The target is small ribosomal subunit protein bS20, from bacteria.

Target sequence: MTQVPEVIEIPNIRSAEKRMRQNEKRWRLNRTRKIALKSVIRQIRLHLASQDKESARSLLPELAQAADKAARHHTIHKNKASRIKSRWTKKVESL

Starting binder: SDKDADELEDLLIDLFFALMASGADPKELVRIIDEFEDLMDGGPSPKMIKEVKKILDELEKKYKDPKIAKIIKKAKKALKKL

Computed backbone of the complex, before any changes:
């Protein structure tokens, strides 16, 4: 009748807590890596809003580098990196 | 989830381009999109969801373009999934 709470509950709790801490660390690392990509996108947005096609176009190589780096580090999926590059290039060129 | 947040970000980008095409004031457009990004950077929370929805509602009232309305409806759906 005596059911000793197995260390299983304690190890299971510690395992879940470890996964949560690792997920939080990964989220913060991914946020930091996204900052560079978001910064380039924000600069392109500012230039597009000002109708400055040439300045926006000059940032497209930087956008591609930041998107590819984010994908290489698994901050974003490679398909999202491709979509970001394609959508912003199309918009810049259509200005 | 990360997938739902990515969907919302994509829709906010679509909204930015649609607002530009409709002739929205560039200074207001930049301010509004920067506000969206600041709210999104804080991560999902009841406050973030409420404030993003408030901005979307204001844009829906101000801009009557059916394309903008369609994007806003999709963005509201994505927002609720967070």
């Amino acid at each position: 009748m005596t059911q000793v709470p197995e260390v299983i509950e304690i190890p299971n709790i510690r395992s879940a807590e470890k996964r949560m801490r690792q997920n939080e660390k990964r989220w913060r690392l991914n946020r930091t890596r996204k900052i560079a990509l978001k910064s380039v996108i924000r600069q392109i947005r500012l230039h597009l809003a000002s109708q400055d096609k040439e300045s926006a176009r000059s940032l497209l190589p930087e956008l591609a580098q930041a998107a590819d780096k984010a994908a290489r580090h698994h901050t974003i999926h490679k398909n999202k990196a491709s979509r970001i590059k394609s959508r912003w290039t199309k918009k810049v060129e259509s200005l | 989830s990360d997938k739902d947040a990515d969907e919302l970000e994509d829709l906010l980008i679509d909204l930015f381009f649609a607002l530009m095409a409709s002739g929205a004031d560039p200074k207001e457009l930049v301010r509004i999109i920067d506000e969206f990004e600041d709210l999104m950077d804080g991560g999902p929370s009841p406050k973030m969801i409420k404030e993003v929805k408030k901005i979307l509602d204001e844009l829906e009232k101000k801009y009557k373009d059916p394309k903008i309305a369609k994007i806003i409806k999709k963005a509201k759906k994505a927002l609720k999934k967070l």

All the structures and outcomes here are computational predictions, not measurements.

## Variant 1: D14P/D34A/E37Q

Our model suggests that D14P/D34A/E37Q severely hinders recognition of the target. In the starting binder, D14 on helix 1 forms a salt bridge with target R87. On helix 2, D34 pairs with target R42 and R45, and E37 with R45. The variant strips away these negative charges and puts a proline inside a helix, and no reliable complex emerges. Any of the changes could be responsible, so the starting design stays.

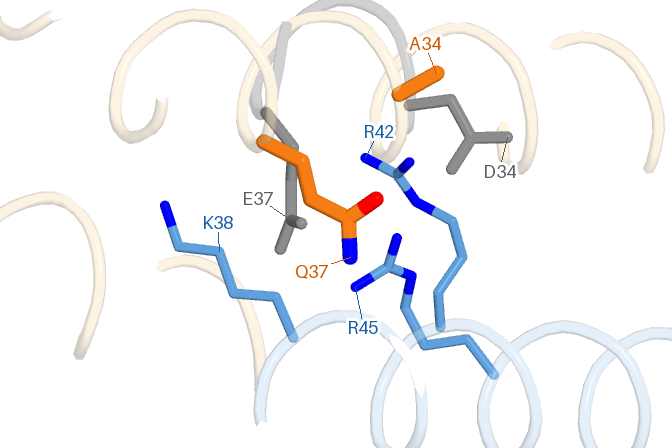
E37Q and D34A laid onto the earlier pose near target K38, R42 and R45, with old side chains in gray, new ones in orange and target residues in blue. Each close-up shows one of several predicted models, with close polar atoms joined by dashes; the text goes by what most predictions agree on, which may be fewer bonds.

## Variant 2: D10N

So here's the deal with D10N: it is predicted to bind far worse. The binder's D10, on helix 1, makes a salt bridge with target R83. Asparagine is almost the same size but neutral, and with it the model cannot place the binder with any certainty. That suggests the charge itself matters here, and D10 stays.

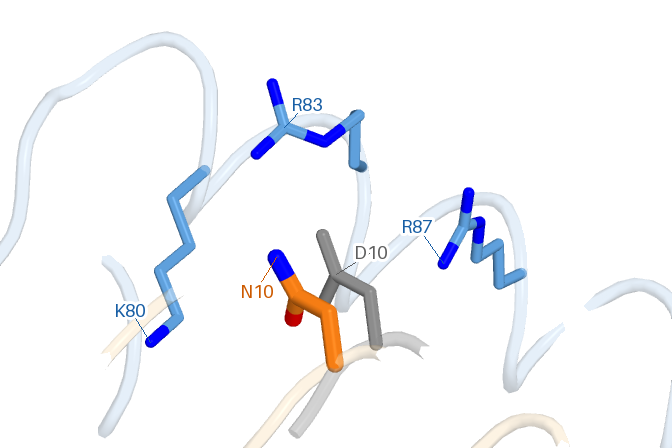
D10N beside target K80, R83 and R87.

## Variant 3: M20L/E37D/D57S

Relative to the starting design, M20L/E37D/D57S is a far better predicted binder. On helix 1, M20 rests against target L48, while the branched L20 reaches both L48 and L95. On helix 2, the shorter D37 keeps E37's salt bridge to R45 and adds R42. Position 57, on helix 3, has no lasting target contact before or after.

Elsewhere, the binder's D6 gains a salt bridge to target R83, D10 settles against R87, and F16 meets L48. A snugger fit overall is a plausible explanation, though no single change can take the credit. All three carry forward in the best design so far.

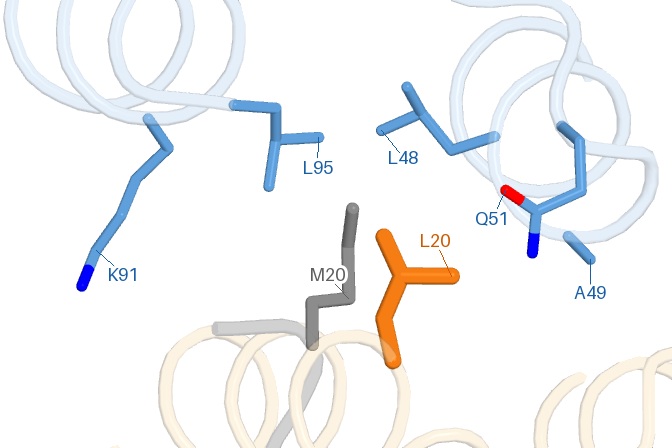
M20L among target L48, A49, K91 and L95.

## Variant 4: A5E/E9L/D34I

Predicted binding strength for A5E/E9L/D34I is much lower than for the best design so far. The binder's A5 has no steady contact, but E9, also on helix 1, pairs with target K80, and D34 pairs with R42. Leucine and isoleucine cannot form salt bridges, which may contribute, but the complex is too uncertain to assign blame. None of the changes is kept.

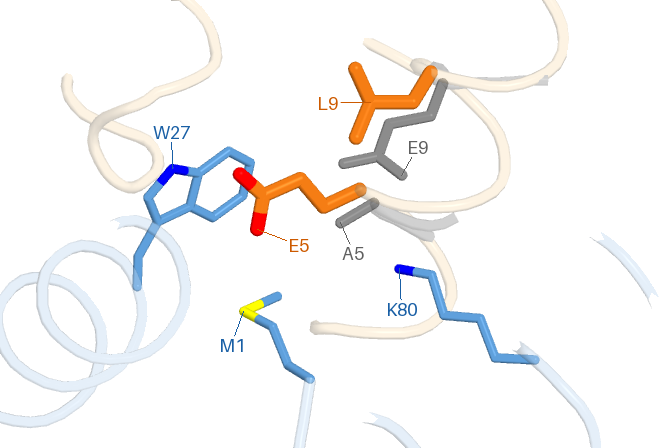
E9L and A5E laid onto the earlier pose, with target M1, W27 and K80.

## Variant 5: D10Q/L29M

D10Q/L29M makes the binder bind far worse in the model. By now D10 has salt bridges to target R83 and R87, packs against R87 and makes a hydrogen bond with it involving the backbone. Neutral Q10 only grazes R87. On helix 2, L29 sits against target A49, which M29 hardly reaches. Both sites loosen, though D10N suggests that losing the charge could be enough by itself. The variant is dropped.

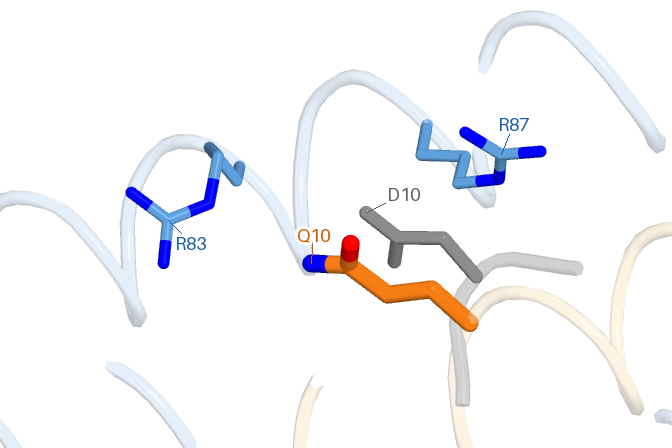
D10Q next to target R83 and R87.

## Variant 6: D2A/D14Q/F16I

The model suggests that D2A/D14Q/F16I greatly weakens recognition of the target. All three positions lie on the binder's helix 1. D2 makes no regular contact, D14 pairs with target R87 and K91, and F16 lies against R45 and L48. Glutamine gives up the charge, and isoleucine gives up a broad ring suited to lying along an arginine. Either loss could explain why no convincing complex forms, and the changes are discarded.

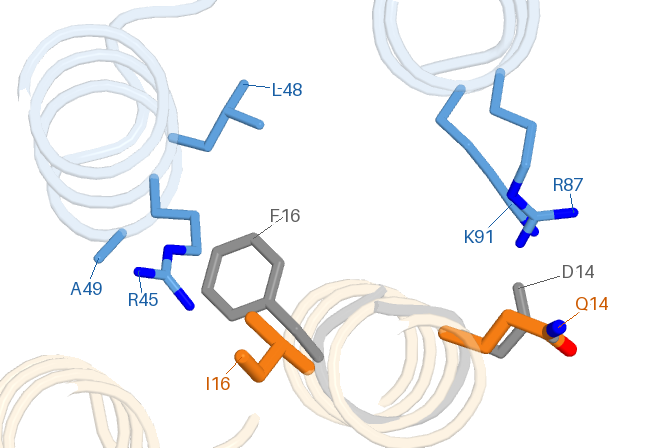
F16I and D14Q laid onto the earlier pose near target R45, L48, R87 and K91.

## Variant 7: D2I/M48L

The story with D2I/M48L is that predicted binding gets far worse. Neither the binder's D2 nor its M48, on helix 3, touches the target consistently, yet the variant has no dependable binding position. The contacts don't explain this one, and both original residues stay.

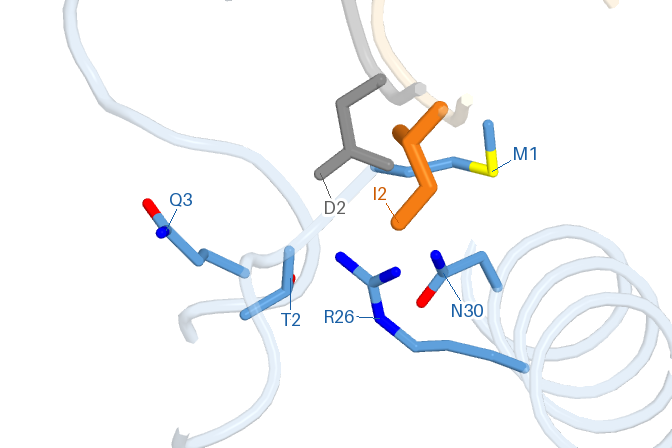
D2I laid onto the earlier pose, with target M1, T2, Q3, R26 and N30.

## Variant 8: F17H/M40F

Compared with the best design so far, F17H/M40F is expected to be a much poorer binder. F17, on helix 1, nestles among target L48, W88, L95 and K91, whose long side chain is greasy up to its charged tip. Histidine is smaller and more polar, probably a poor match for this patch. The binder's M40, on helix 2, has no stable target contact, but a bulky ring there could disturb the fold. The model finds no trustworthy complex, and neither change survives.

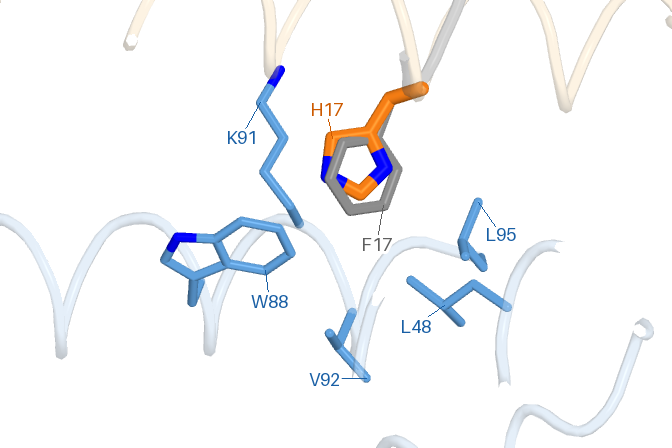
F17H laid onto the earlier pose among target L48, W88, K91, V92 and L95.

## Variant 9: F17L

Modelled binding strength for F17L falls far below that of the best design so far. Leucine preserves the hydrophobic character facing target L48, W88, K91 and L95, but the binder still loses its well-defined placement. Since this change comes alone, it suggests that the patch needs phenylalanine's size or flat aromatic shape as well. F17 stays.

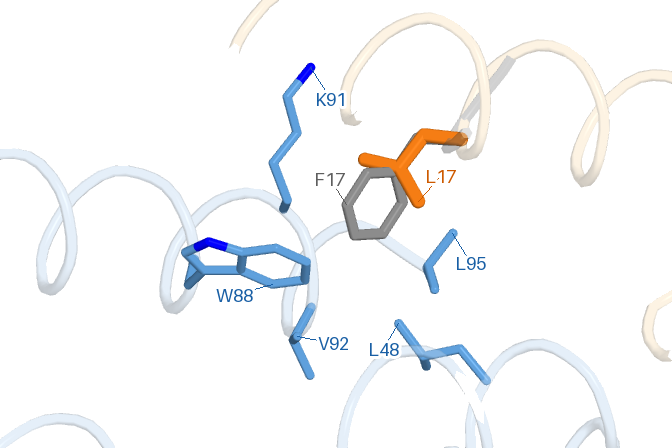
F17L laid onto the earlier pose among target L48, W88, K91, V92 and L95.

## Variant 10: F16R/D37K

F16R/D37K leaves the binder far weaker in the prediction. F16 normally covers target R45 and L48, and D37 pairs with R42 and R45. Both replacements bring positive charge to an already positive surface, so repulsion is a likely reason that no credible complex appears. The pair is set aside.

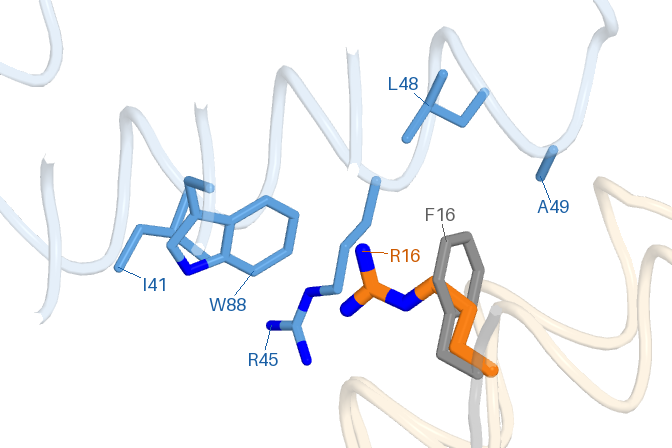
F16R laid onto the earlier pose near target I41, R45, L48 and W88.

## Variant 11: E9A/L82H

Our model suggests that E9A/L82H sharply reduces recognition of the target. Alanine cannot make E9's salt bridge to target K80, while L82, the binder's last residue, has no persistent target contact. As with the variant containing E9L, the model cannot settle on a complex. That hints that the acid matters, although neither variant tests it alone. Both changes are dropped.

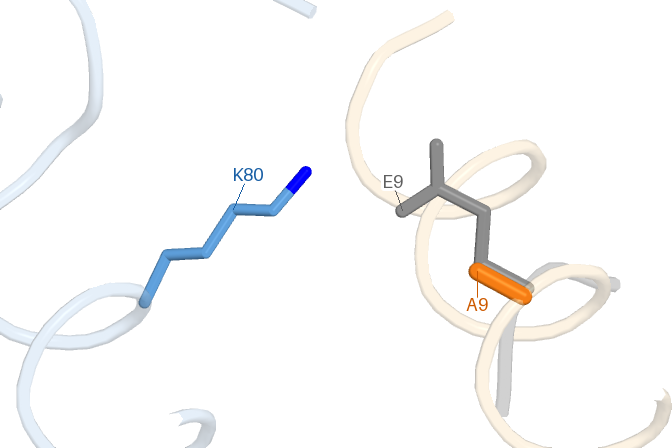
E9A laid onto the earlier pose beside target K80.

## Variant 12: D34Y

Here's the deal with D34Y: it is predicted to bind better. The binder's D34 has a salt bridge to target R42, whereas Y34 packs against both R42 and L46. Its neighbour I33 also gains contact with L46. The ring can plausibly cover the arginine and the leucine together, while D37 still supplies a negative charge for R42.

So position 34 does not need an acid, and the earlier variants with D34A and D34I may have suffered from their other changes or from lacking a ring. D34Y joins the best design so far.

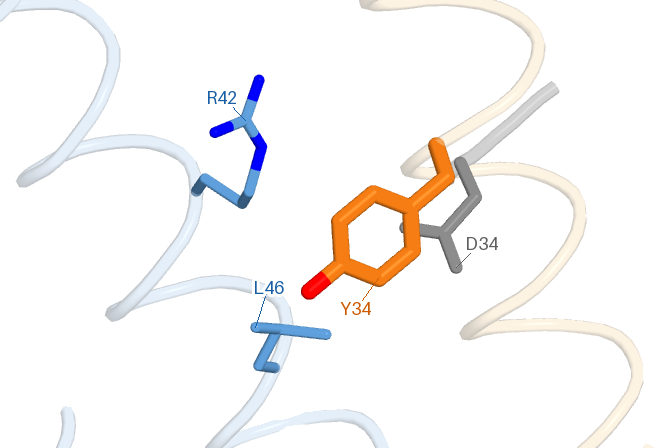
D34Y against target R42 and L46.

## Variant 13: P26A

Relative to the best design so far, P26A is a far poorer predicted binder. The binder's P26, at the start of helix 2, only brushes target A49, yet alanine leaves the complex poorly defined. So light a contact hardly explains the result. Proline's rigid backbone may help position the helix, and it stays.

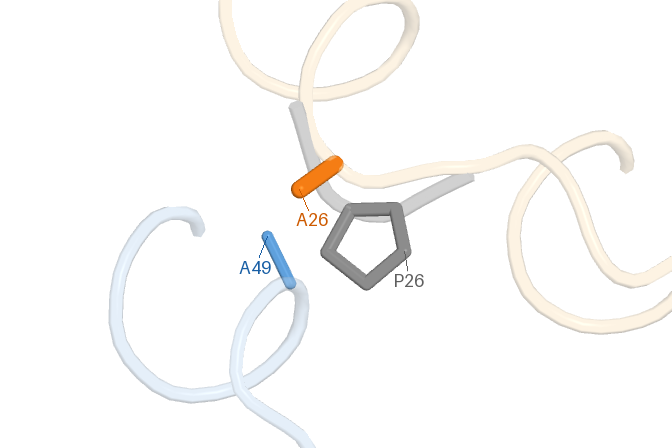
P26A laid onto the earlier pose near target A49.

## Variant 14: D10Q/F17M/D37S

Computed binding strength for D10Q/F17M/D37S is far lower than for the best design so far. The variant removes the acid facing target R83 and R87, and the one facing R42 and R45. It also swaps the ring among L48, W88, K91 and L95 for a flexible chain. No reliable arrangement results, consistent with the earlier changes at binder positions 10 and 17, though the effects can't be separated. Nothing carries forward.

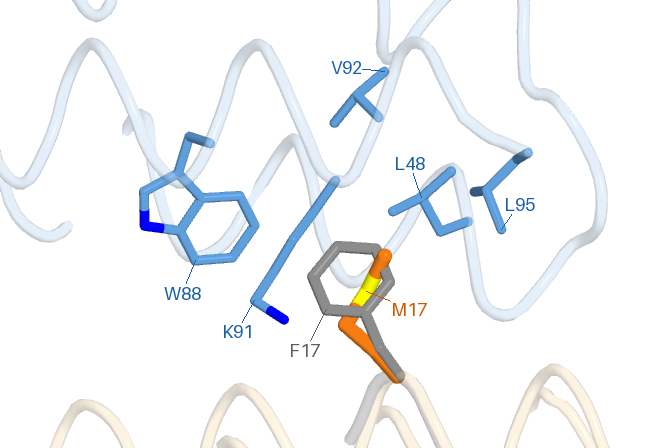
F17M laid onto the earlier pose among target L48, W88, K91, V92 and L95.

## Variant 15: I33M

I33M makes the binder's predicted grip far weaker. I33, on helix 2, packs against target R45 and L46, but M33 keeps only R45. The binder's L29 also loses A49, and Y34 loses L46. Compact, branched isoleucine seems to seat this stretch of helix in a way that the more flexible methionine cannot. I33 stays.

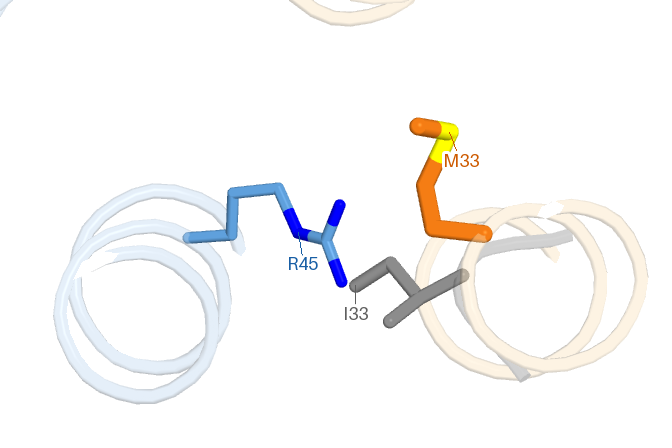
I33M beside target R45, with the old binder laid onto the new pose.

## Variant 16: I13T/A21K

The model suggests that I13T/A21K enhances recognition of the target. Both positions are on helix 1. I13 packs against target W88 and K91, and T13 keeps those contacts while adding a hydrogen bond to R45, which suits a side chain with both a methyl and a hydroxyl group. A21 has no steady contact, but the longer K21 reaches target L95, probably with its hydrocarbon stem. Either or both could be helping, and both are kept.

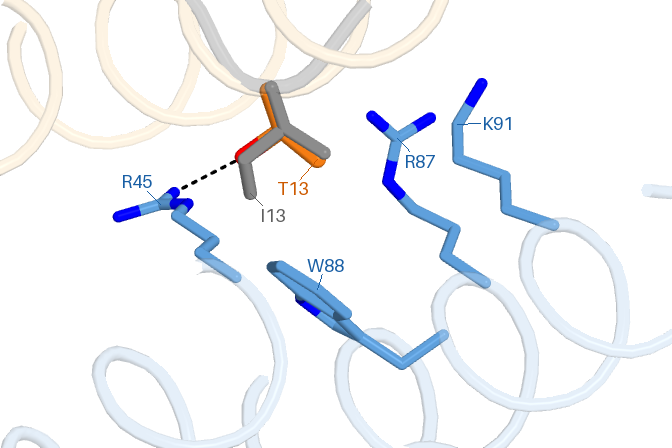
I13T among target R45, R87, W88 and K91.

## What this target wants

The best design overall adds I13T/M20L/A21K/D34Y/E37D/D57S to the starting sequence and is predicted to bind far better, with a confidently modelled interface.

Final binder: SDKDADELEDLLTDLFFALLKSGADPKELVRIIYEFDDLMDGGPSPKMIKEVKKILSELEKKYKDPKIAKIIKKAKKALKKL

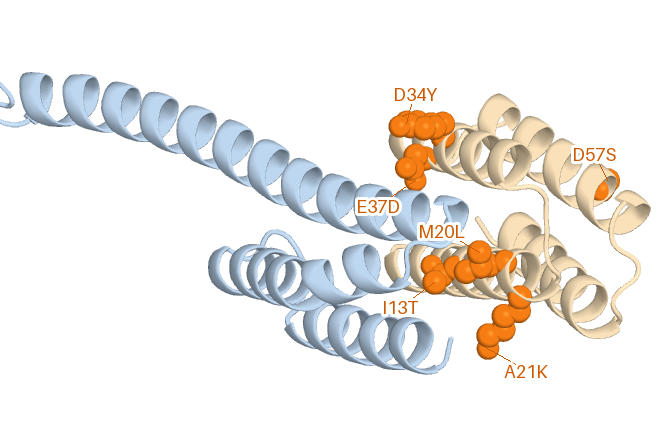
The final complex, with the target in pale blue, the binder in pale orange and the changed side chains as orange spheres.

The predictions favor a binder whose first two helices meet the target's arginines and lysines with acids. D10, facing target R83 and R87, has the clearest support. Binder D6 and E9 pair with target K80, D14 with R87 and K91, D37 with R42 and R45, and D41 with K38.

They also favor well-fitted hydrophobic side chains. On helix 1, that means phenylalanine at 17 against target L48, W88, K91 and L95, with F16 and L20 nearby. On helix 2, it means isoleucine at 33 and tyrosine at 34 around target L46, alongside L29 and V30. Threonine at 13 and lysine at 21 are favored as a pair.

The predictions argue against neutralizing D10, shrinking F17, putting methionine at 33, replacing P26 with alanine, or pointing positive charges at target R42 and R45. Even conservative swaps can be costly here, so shape deserves as much care as charge.